# Mutational analysis of a nanobody interface with an Actinomycetota cupin

Target, a cupin from Actinomycetota (possibly one domain of the protein): MSKTEVEIRAVFKAEGLVPHSWSNGAGVRYGPHEHPYHKVLYCVEGSITFHTDQGDIKLSAGDRLDLAPETRHAATVGPTGVACLEAARPVR

Starting binder, a 113-residue nanobody: DVQLVESGGGLVQPGGSLRLSCAASESNFSKLFMAWYRQGPGEQRELVAVITSQSKTAYADSVKGRFTISRDNAKNMVYLLMSNLRPEDTAVYYCNRIFGSPWGQGTQVTVSS

Co-folded model of the target and the binder:
Amino acid sequence: MSKTEVEIRAVFKAEGLVPHSWSNGAGVRYGPHEHPYHKVLYCVEGSITFHTDQGDIKLSAGDRLDLAPETRHAATVGPTGVACLEAARPVR
Amino acid sequence: DVQLVESGGGLVQPGGSLRLSCAASESNFSKLFMAWYRQGPGEQRELVAVITSQSKTAYADSVKGRFTISRDNAKNMVYLLMSNLRPEDTAVYYCNRIFGSPWGQGTQVTVSS
Repeated sequence: MSKTEVEIRAVFKAEGLVPHSWSNGAGVRYGPHEHPYHKVLYCVEGSITFHTDQGDIKLSAGDRLDLAPETRHAATVGPTGVACLEAARPVR
Repeated sequence: DVQLVESGGGLVQPGGSLRLSCAASESNFSKLFMAWYRQGPGEQRELVAVITSQSKTAYADSVKGRFTISRDNAKNMVYLLMSNLRPEDTAVYYCNRIFGSPWGQGTQVTVSS
């Protein structure tokens, strides 16, 4: 487990969240969607760009994204792929 | 540049206690997630404890139940209260924001009989 992942998991632990991991290869795209929960996401390795109505948000290793409930977003995986840790924060 | 100043280290016997302090001059300190790290002789720096901007905490398993991280946002301070110290806690202790750089000089903690 990388030092970056150790620190990220410690943050999730402090916030009382249980993250799940996911990854994908260079240039993979995730289509637009939204969900009723608060998304908490860290980029662990590589990069990914999230496309929101408020603009693009690029994440590199160590960067965090919080998406409020019902925030429409899509994403494009960066040129070397991405690995992320993500959890849903319960609303309220 | 003096961005992070650690203090409060020293020589203690096993079972003793110390309180470390970290003065941070980071702007927006109250919104940062802060942490304590330590580096033992010949070892890599390792995470010891983290505190979120909302003062929620987590600890490395090796220190859980013995160490307490806290913060004072009005004074831009982070603290580490260390209890029941063991020889393996001997290290230079550093504070920083998560993924932060540069590092301070740290404060030496030596636990020896």

The site centres on a helix near the target's N-terminus, including Lys3 through Ala14. From the binder's complementarity-determining regions (CDRs), Phe33 lies against target Val11 and Glu15, Val50 against Ala10, Ala58 against Lys13 and Ala14, and Phe99 against Thr4, Glu7, Ile8 and Gly62. In the binder's framework, Tyr37 hydrogen bonds to target Glu7, and Asp61 forms a salt bridge with target Lys13.

Residues are numbered sequentially along each chain, not by an antibody scheme. Each round makes one mutation in the parent sequence, meaning the best design so far. All structures and effects on binding come from computation, and none has been measured.

## CDR1 and CDR2 along the target helix

Round 1 tests T52N in CDR2, where binder Thr52 only grazes target Ala14 and Glu15. Predicted affinity decreases sharply, and Thr52 stays. The variant cannot be placed on the target with confidence. The light contacts of threonine do not explain so large a loss, though its β-branched side chain may help shape the loop.

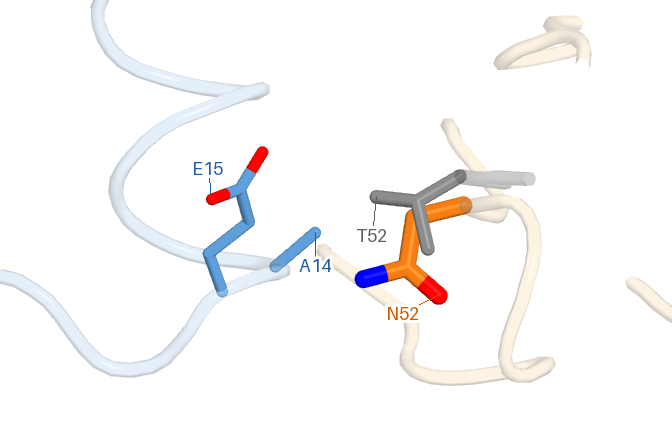
T52N is shown with the old side chain in gray, the new one in orange, and target Ala14 and Glu15 in blue. Here and below, any dashes link polar atoms that lie close in one sampled model; a bond that most other predictions lack is treated as absent in the text.

Round 2 introduces F33N in CDR1, replacing a ring that rests on target Val11 and Glu15. Computed binding goes up, and the variant becomes the parent sequence. Asn33 makes only light contact with target Val11 and Tyr42. Elsewhere, binder Lys64 is no longer close to the like charge of target Lys13, while binder Arg45 comes close to that of target Lys3. The smaller residue may let the binder settle differently on the helix, but the contacts give no clear cause for the gain.

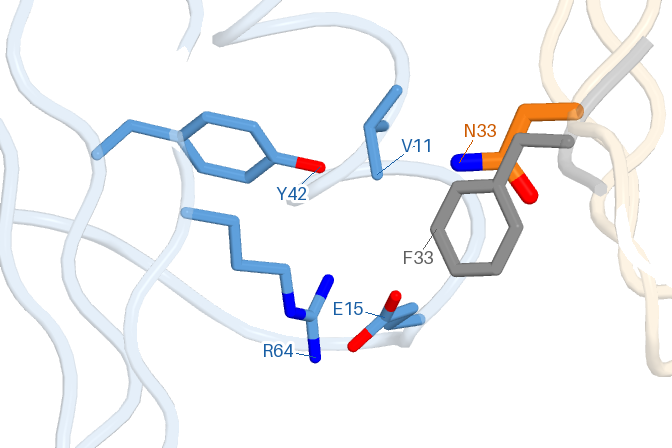
F33N is shown with target Val11, Glu15, Tyr42 and Arg64.

In round 3, L32Y alters the neighbouring CDR1 residue, which has no persistent contact with the target. The mutation is predicted to be neutral and is not carried forward. Tyr32 also stays clear of the target, which probably explains why the added ring matters little.

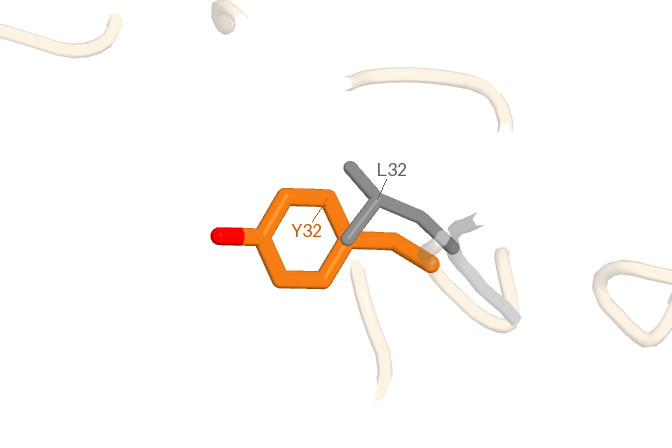
L32Y is shown with no target residue near enough to be drawn.

Round 4 makes A58Y in CDR2, where the alanine methyl group sits against target Lys13 and Ala14. This is expected to hurt binding greatly, and Ala58 remains. The tyrosine reaches target Ala10 as well, but binder Val50 loses its own contact with that residue. Target Lys13 also loses a backbone hydrogen bond with binder Tyr59 and the salt bridge with binder Asp61. The ring appears to wedge the surfaces apart, adding a local contact at its neighbours' expense.

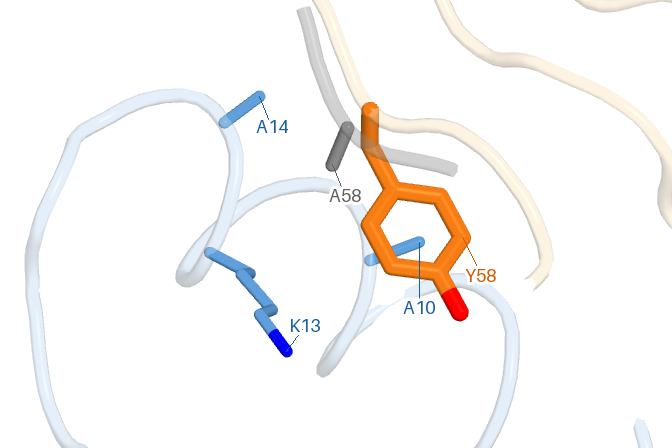
A58Y is shown with target Ala10, Lys13 and Ala14.

Round 5 applies V50Y to the CDR2 valine that meets target Ala10. Computed binding goes down steeply, so the parent sequence is unchanged. No reliable bound arrangement emerges. An alanine on a helix lets a partner approach closely, and the space that suits valine probably cannot hold a phenol ring.

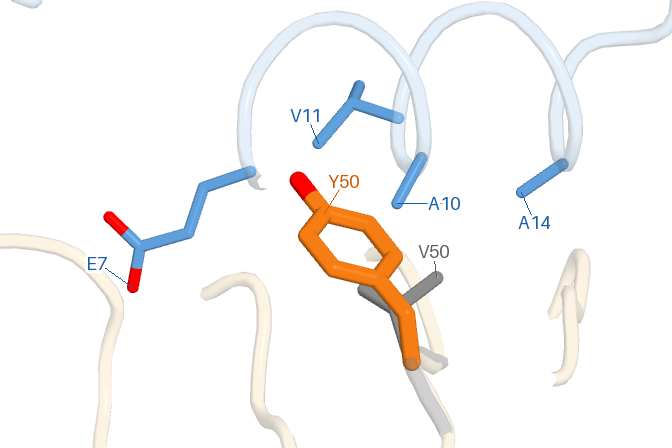
V50Y is laid onto the parent's pose, with target Glu7, Ala10, Val11 and Ala14 drawn.

Round 6 tests A58L, again at the binder alanine facing target Lys13 and Ala14. The mutation is predicted to be strongly deleterious and is discarded. The binder's position on the target becomes uncertain. Since both an aliphatic and an aromatic replacement fare badly, size is the likely constraint at position 58.

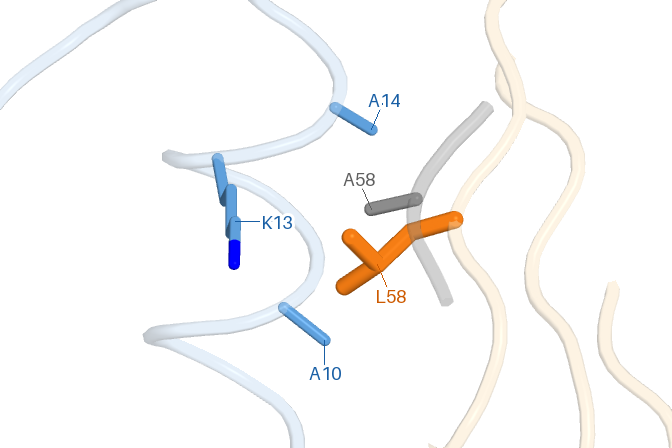
A58L is shown beside target Ala10, Lys13 and Ala14.

## CDR3 and the CDR2 surface

Round 7 introduces I98V in CDR3, where the parent's isoleucine lies against target Glu7. Predicted affinity decreases, and the mutation is not kept. Val98 still touches Glu7, while binder Lys64 returns to the vicinity of target Lys13. Valine is one carbon smaller, so looser packing may contribute, as may repulsion between the lysines.

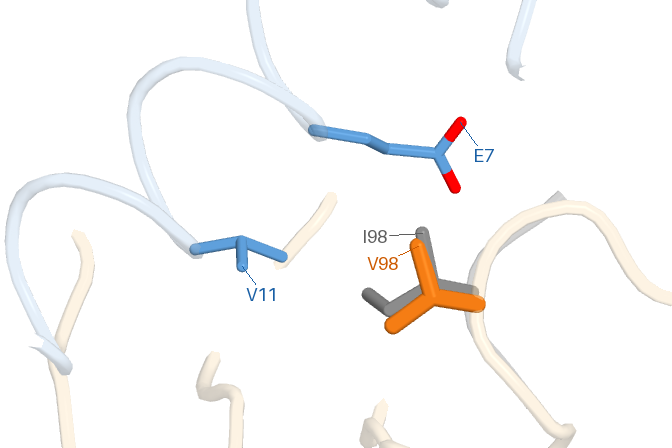
I98V is shown with target Glu7 and Val11.

In round 8, F99W changes the CDR3 phenylalanine, which in the parent contacts target Thr4, Glu7 and Ile8 on the helix and Tyr42 and Gly62 on the strands. Computed binding goes down by a wide margin, and Phe99 stays. The modelled complex is too uncertain to assign new contacts. The larger indole may not fit the space between helix and strands.

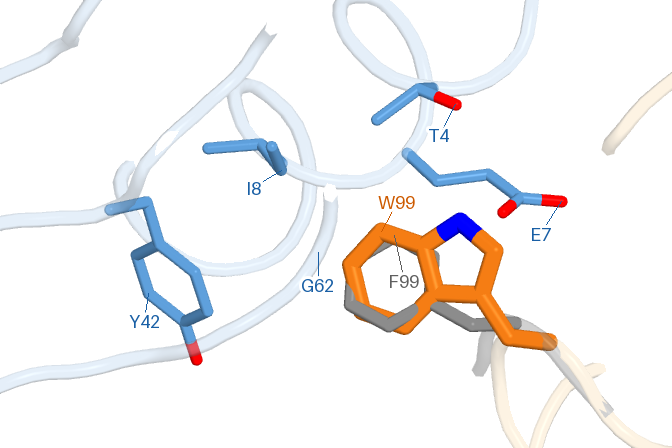
F99W is shown among target Thr4, Glu7, Ile8, Tyr42 and Gly62.

Round 9 makes T57S at a CDR2 residue that just brushes target Ala14. Predicted affinity is essentially unchanged, and the parent sequence keeps threonine. Ser57 makes the same marginal contact, suggesting that the lost methyl group contributes little. Binder Arg45 no longer sits near the charge of target Lys3, without evident benefit.

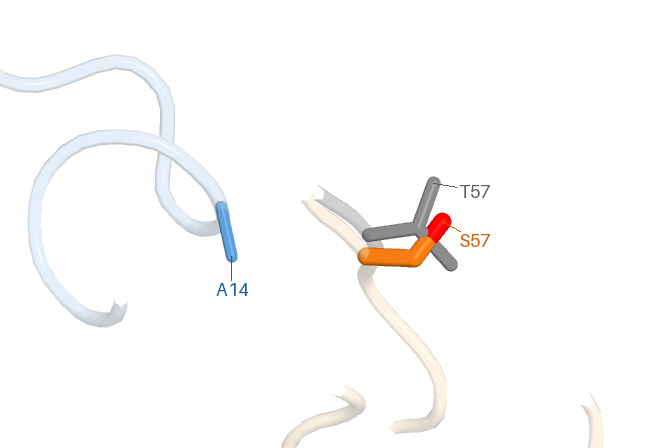
T57S is shown next to target Ala14.

Round 10 reverses a charge with K56E, at a CDR2 lysine that rests against target Ala14. The mutation is expected neither to help nor to hurt, and it is not adopted. Glu56 keeps the Ala14 contact and also touches target Glu15, bringing negative charges together, while the like-charge pairing of binder Arg45 with target Lys3 disappears. These effects may offset one another, or charge may matter little at this position.

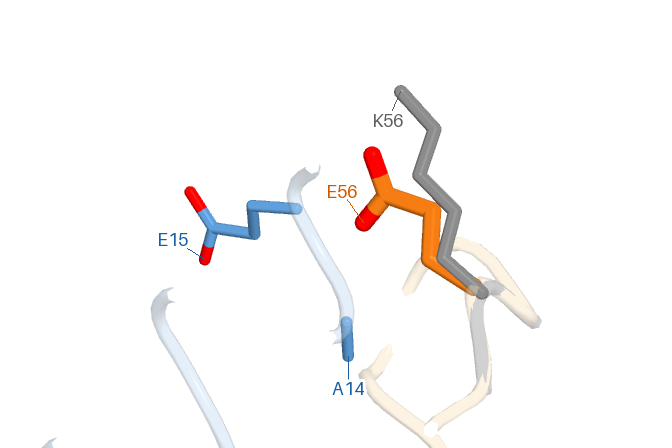
K56E is shown with target Ala14 and Glu15.

Round 11 tests V50F at the binder valine opposite target Ala10. Predicted affinity decreases greatly, and Val50 is retained. The variant has no well-defined placement on the target. Phenylalanine lacks the hydroxyl of tyrosine yet fares similarly, which points to the bulk of the ring as the shared problem.

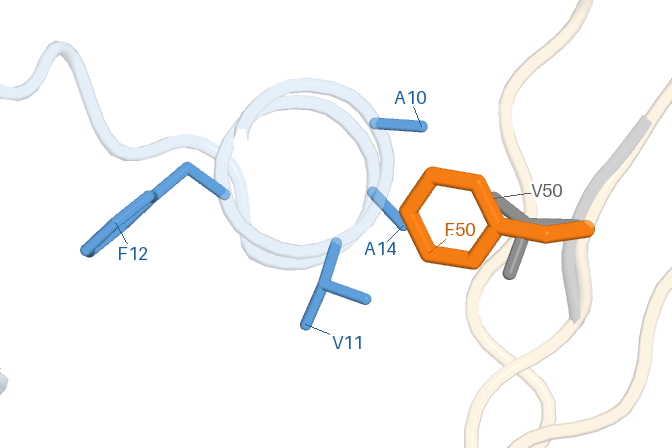
V50F is laid onto the parent's pose, with target Ala10, Val11, Phe12 and Ala14 drawn.

In round 12, F99Y adds a hydroxyl to the binder ring that spans the target helix and the strand residues Tyr42 and Gly62. The change is predicted to be highly deleterious and is dropped. No dependable complex is obtained. The hydroxyl lengthens the side chain and is costly to bury without a hydrogen-bond partner, and either effect could spoil a close fit.

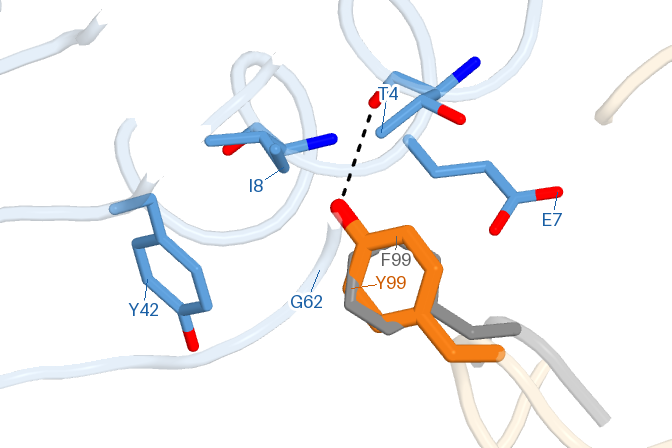
F99Y is shown with target Thr4, Glu7, Ile8, Tyr42 and Gly62.

Round 13 introduces V50M, exchanging the valine on target Ala10 for a flexible, unbranched side chain. Computed binding goes down sharply, leaving the parent sequence as it is. The binding geometry is again unresolved. Tyrosine, phenylalanine and methionine all extend farther than valine, so this position seems to need a short side chain, and hydrophobicity alone is not enough.

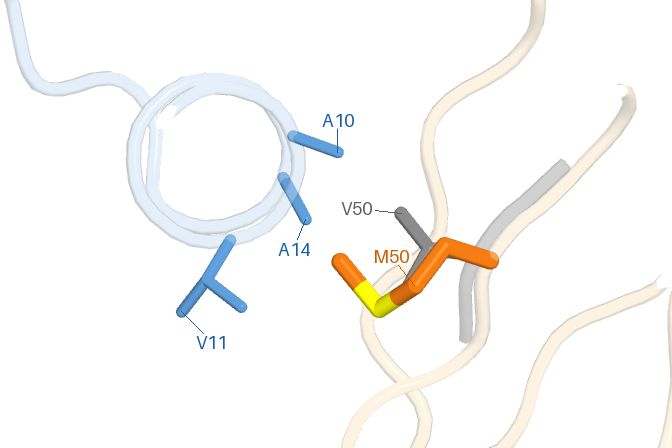
V50M is shown with target Ala10, Val11 and Ala14.

## CDR1 and CDR3 around target Glu7 and Tyr42

Round 14 makes N33M, at the CDR1 asparagine that lightly touches target Val11 and Tyr42. This is expected to hurt binding severely, and Asn33 stays. The methionine variant cannot be positioned reliably. Size alone is no explanation, because the starting design has a defined interface with the larger phenylalanine here. Shape or polarity may matter, but the contacts do not settle the question.

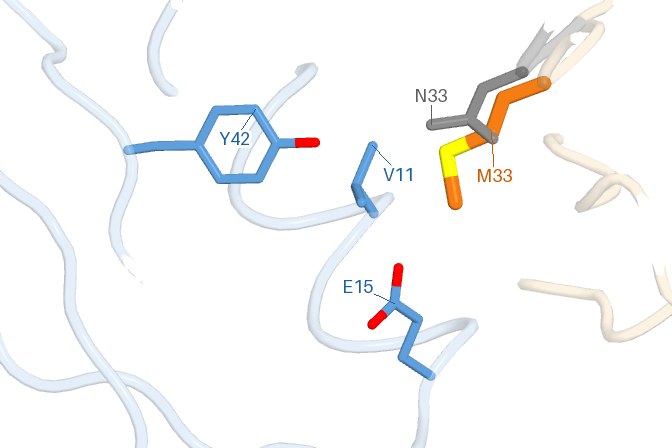
N33M is shown with target Val11, Glu15 and Tyr42.

Round 15 tests I98L, replacing the CDR3 isoleucine on target Glu7 with its isomer. Predicted affinity increases, and I98L joins F33N in the parent sequence. Leu98 touches the same target residue, so no new partner accounts for the gain. Leucine branches one carbon farther from the backbone than isoleucine or the less favorable valine. It may therefore fit better along the aliphatic part of Glu7, or ease the conformation of CDR3.

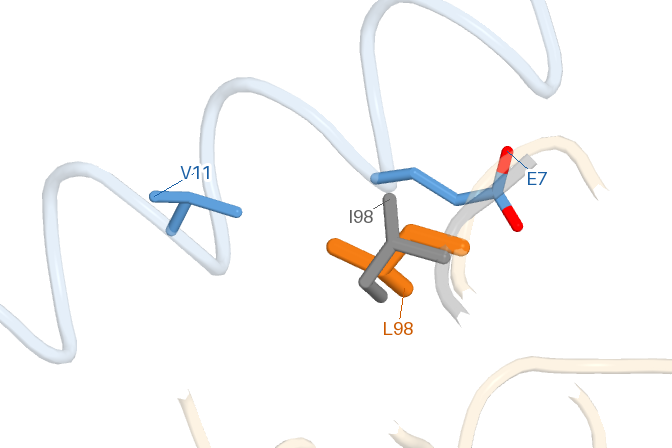
I98L is shown beside target Glu7 and Val11.

In round 16, F99I removes the binder ring that contacts target Thr4, Glu7, Ile8, Tyr42 and Gly62. A large decrease in predicted affinity follows, and the mutation is rejected. The variant adopts no clear binding mode. Isoleucine is hydrophobic, but probably too short and too branched to span the surface that a flat ring covers. Together with the tryptophan and tyrosine results, this suggests a site closely matched to phenylalanine.

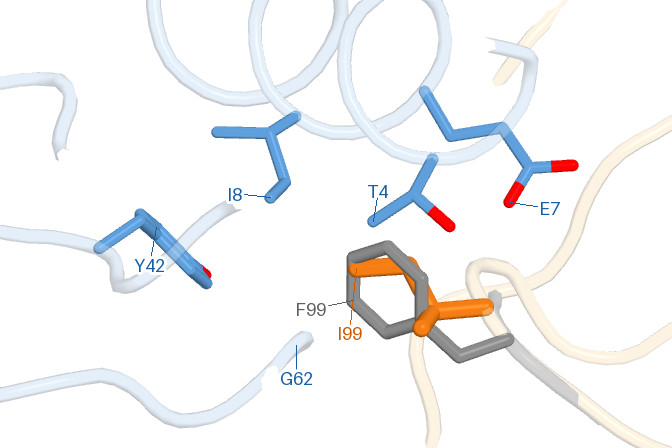
F99I is shown among target Thr4, Glu7, Ile8, Tyr42 and Gly62.

## The interface as a whole

The best design carries F33N and I98L. Its computed binding is far better than that of the starting nanobody, and its interface is modelled with confidence.

Best design: DVQLVESGGGLVQPGGSLRLSCAASESNFSKLNMAWYRQGPGEQRELVAVITSQSKTAYADSVKGRFTISRDNAKNMVYLLMSNLRPEDTAVYYCNRLFGSPWGQGTQVTVSS

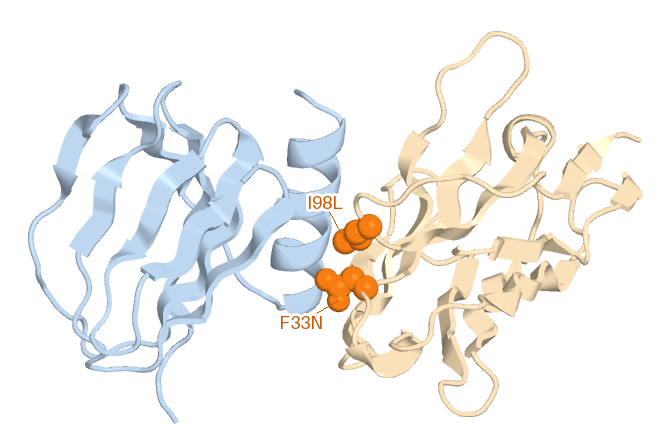
The whole final complex is shown with the target in pale blue, the binder in pale orange, and the side chains changed by F33N and I98L as orange spheres.

The predictions favor a binder that lies close along the target helix and presents small side chains to its alanines. Binder Val50 faces target Ala10, and binder Ala58 faces target Lys13 and Ala14. Every larger residue tried at either position sharply lowers predicted affinity. In CDR3, the preference is for leucine at 98 against target Glu7 and for phenylalanine at 99, where the helix meets target Tyr42 and Gly62. At binder position 33, asparagine is favored over phenylalanine and methionine despite its light contact.

Several contacts in the final model are untested by mutation. Binder Tyr37 hydrogen bonds to target Glu7, binder Leu47 rests on target Val6, and binder Tyr59 and Asp61 hold target Lys13 through a backbone hydrogen bond and a salt bridge. Binder positions 32, 56 and 57 each tolerate the one replacement tried, with no predicted gain.

Overall, the predictions favor preserving the polar contacts to target Glu7 and Lys13 and refining side-chain shape around them. They argue against added bulk at binder positions 50 and 58, methionine at 33, asparagine at 52, valine at 98, and even close aromatic substitutes for Phe99.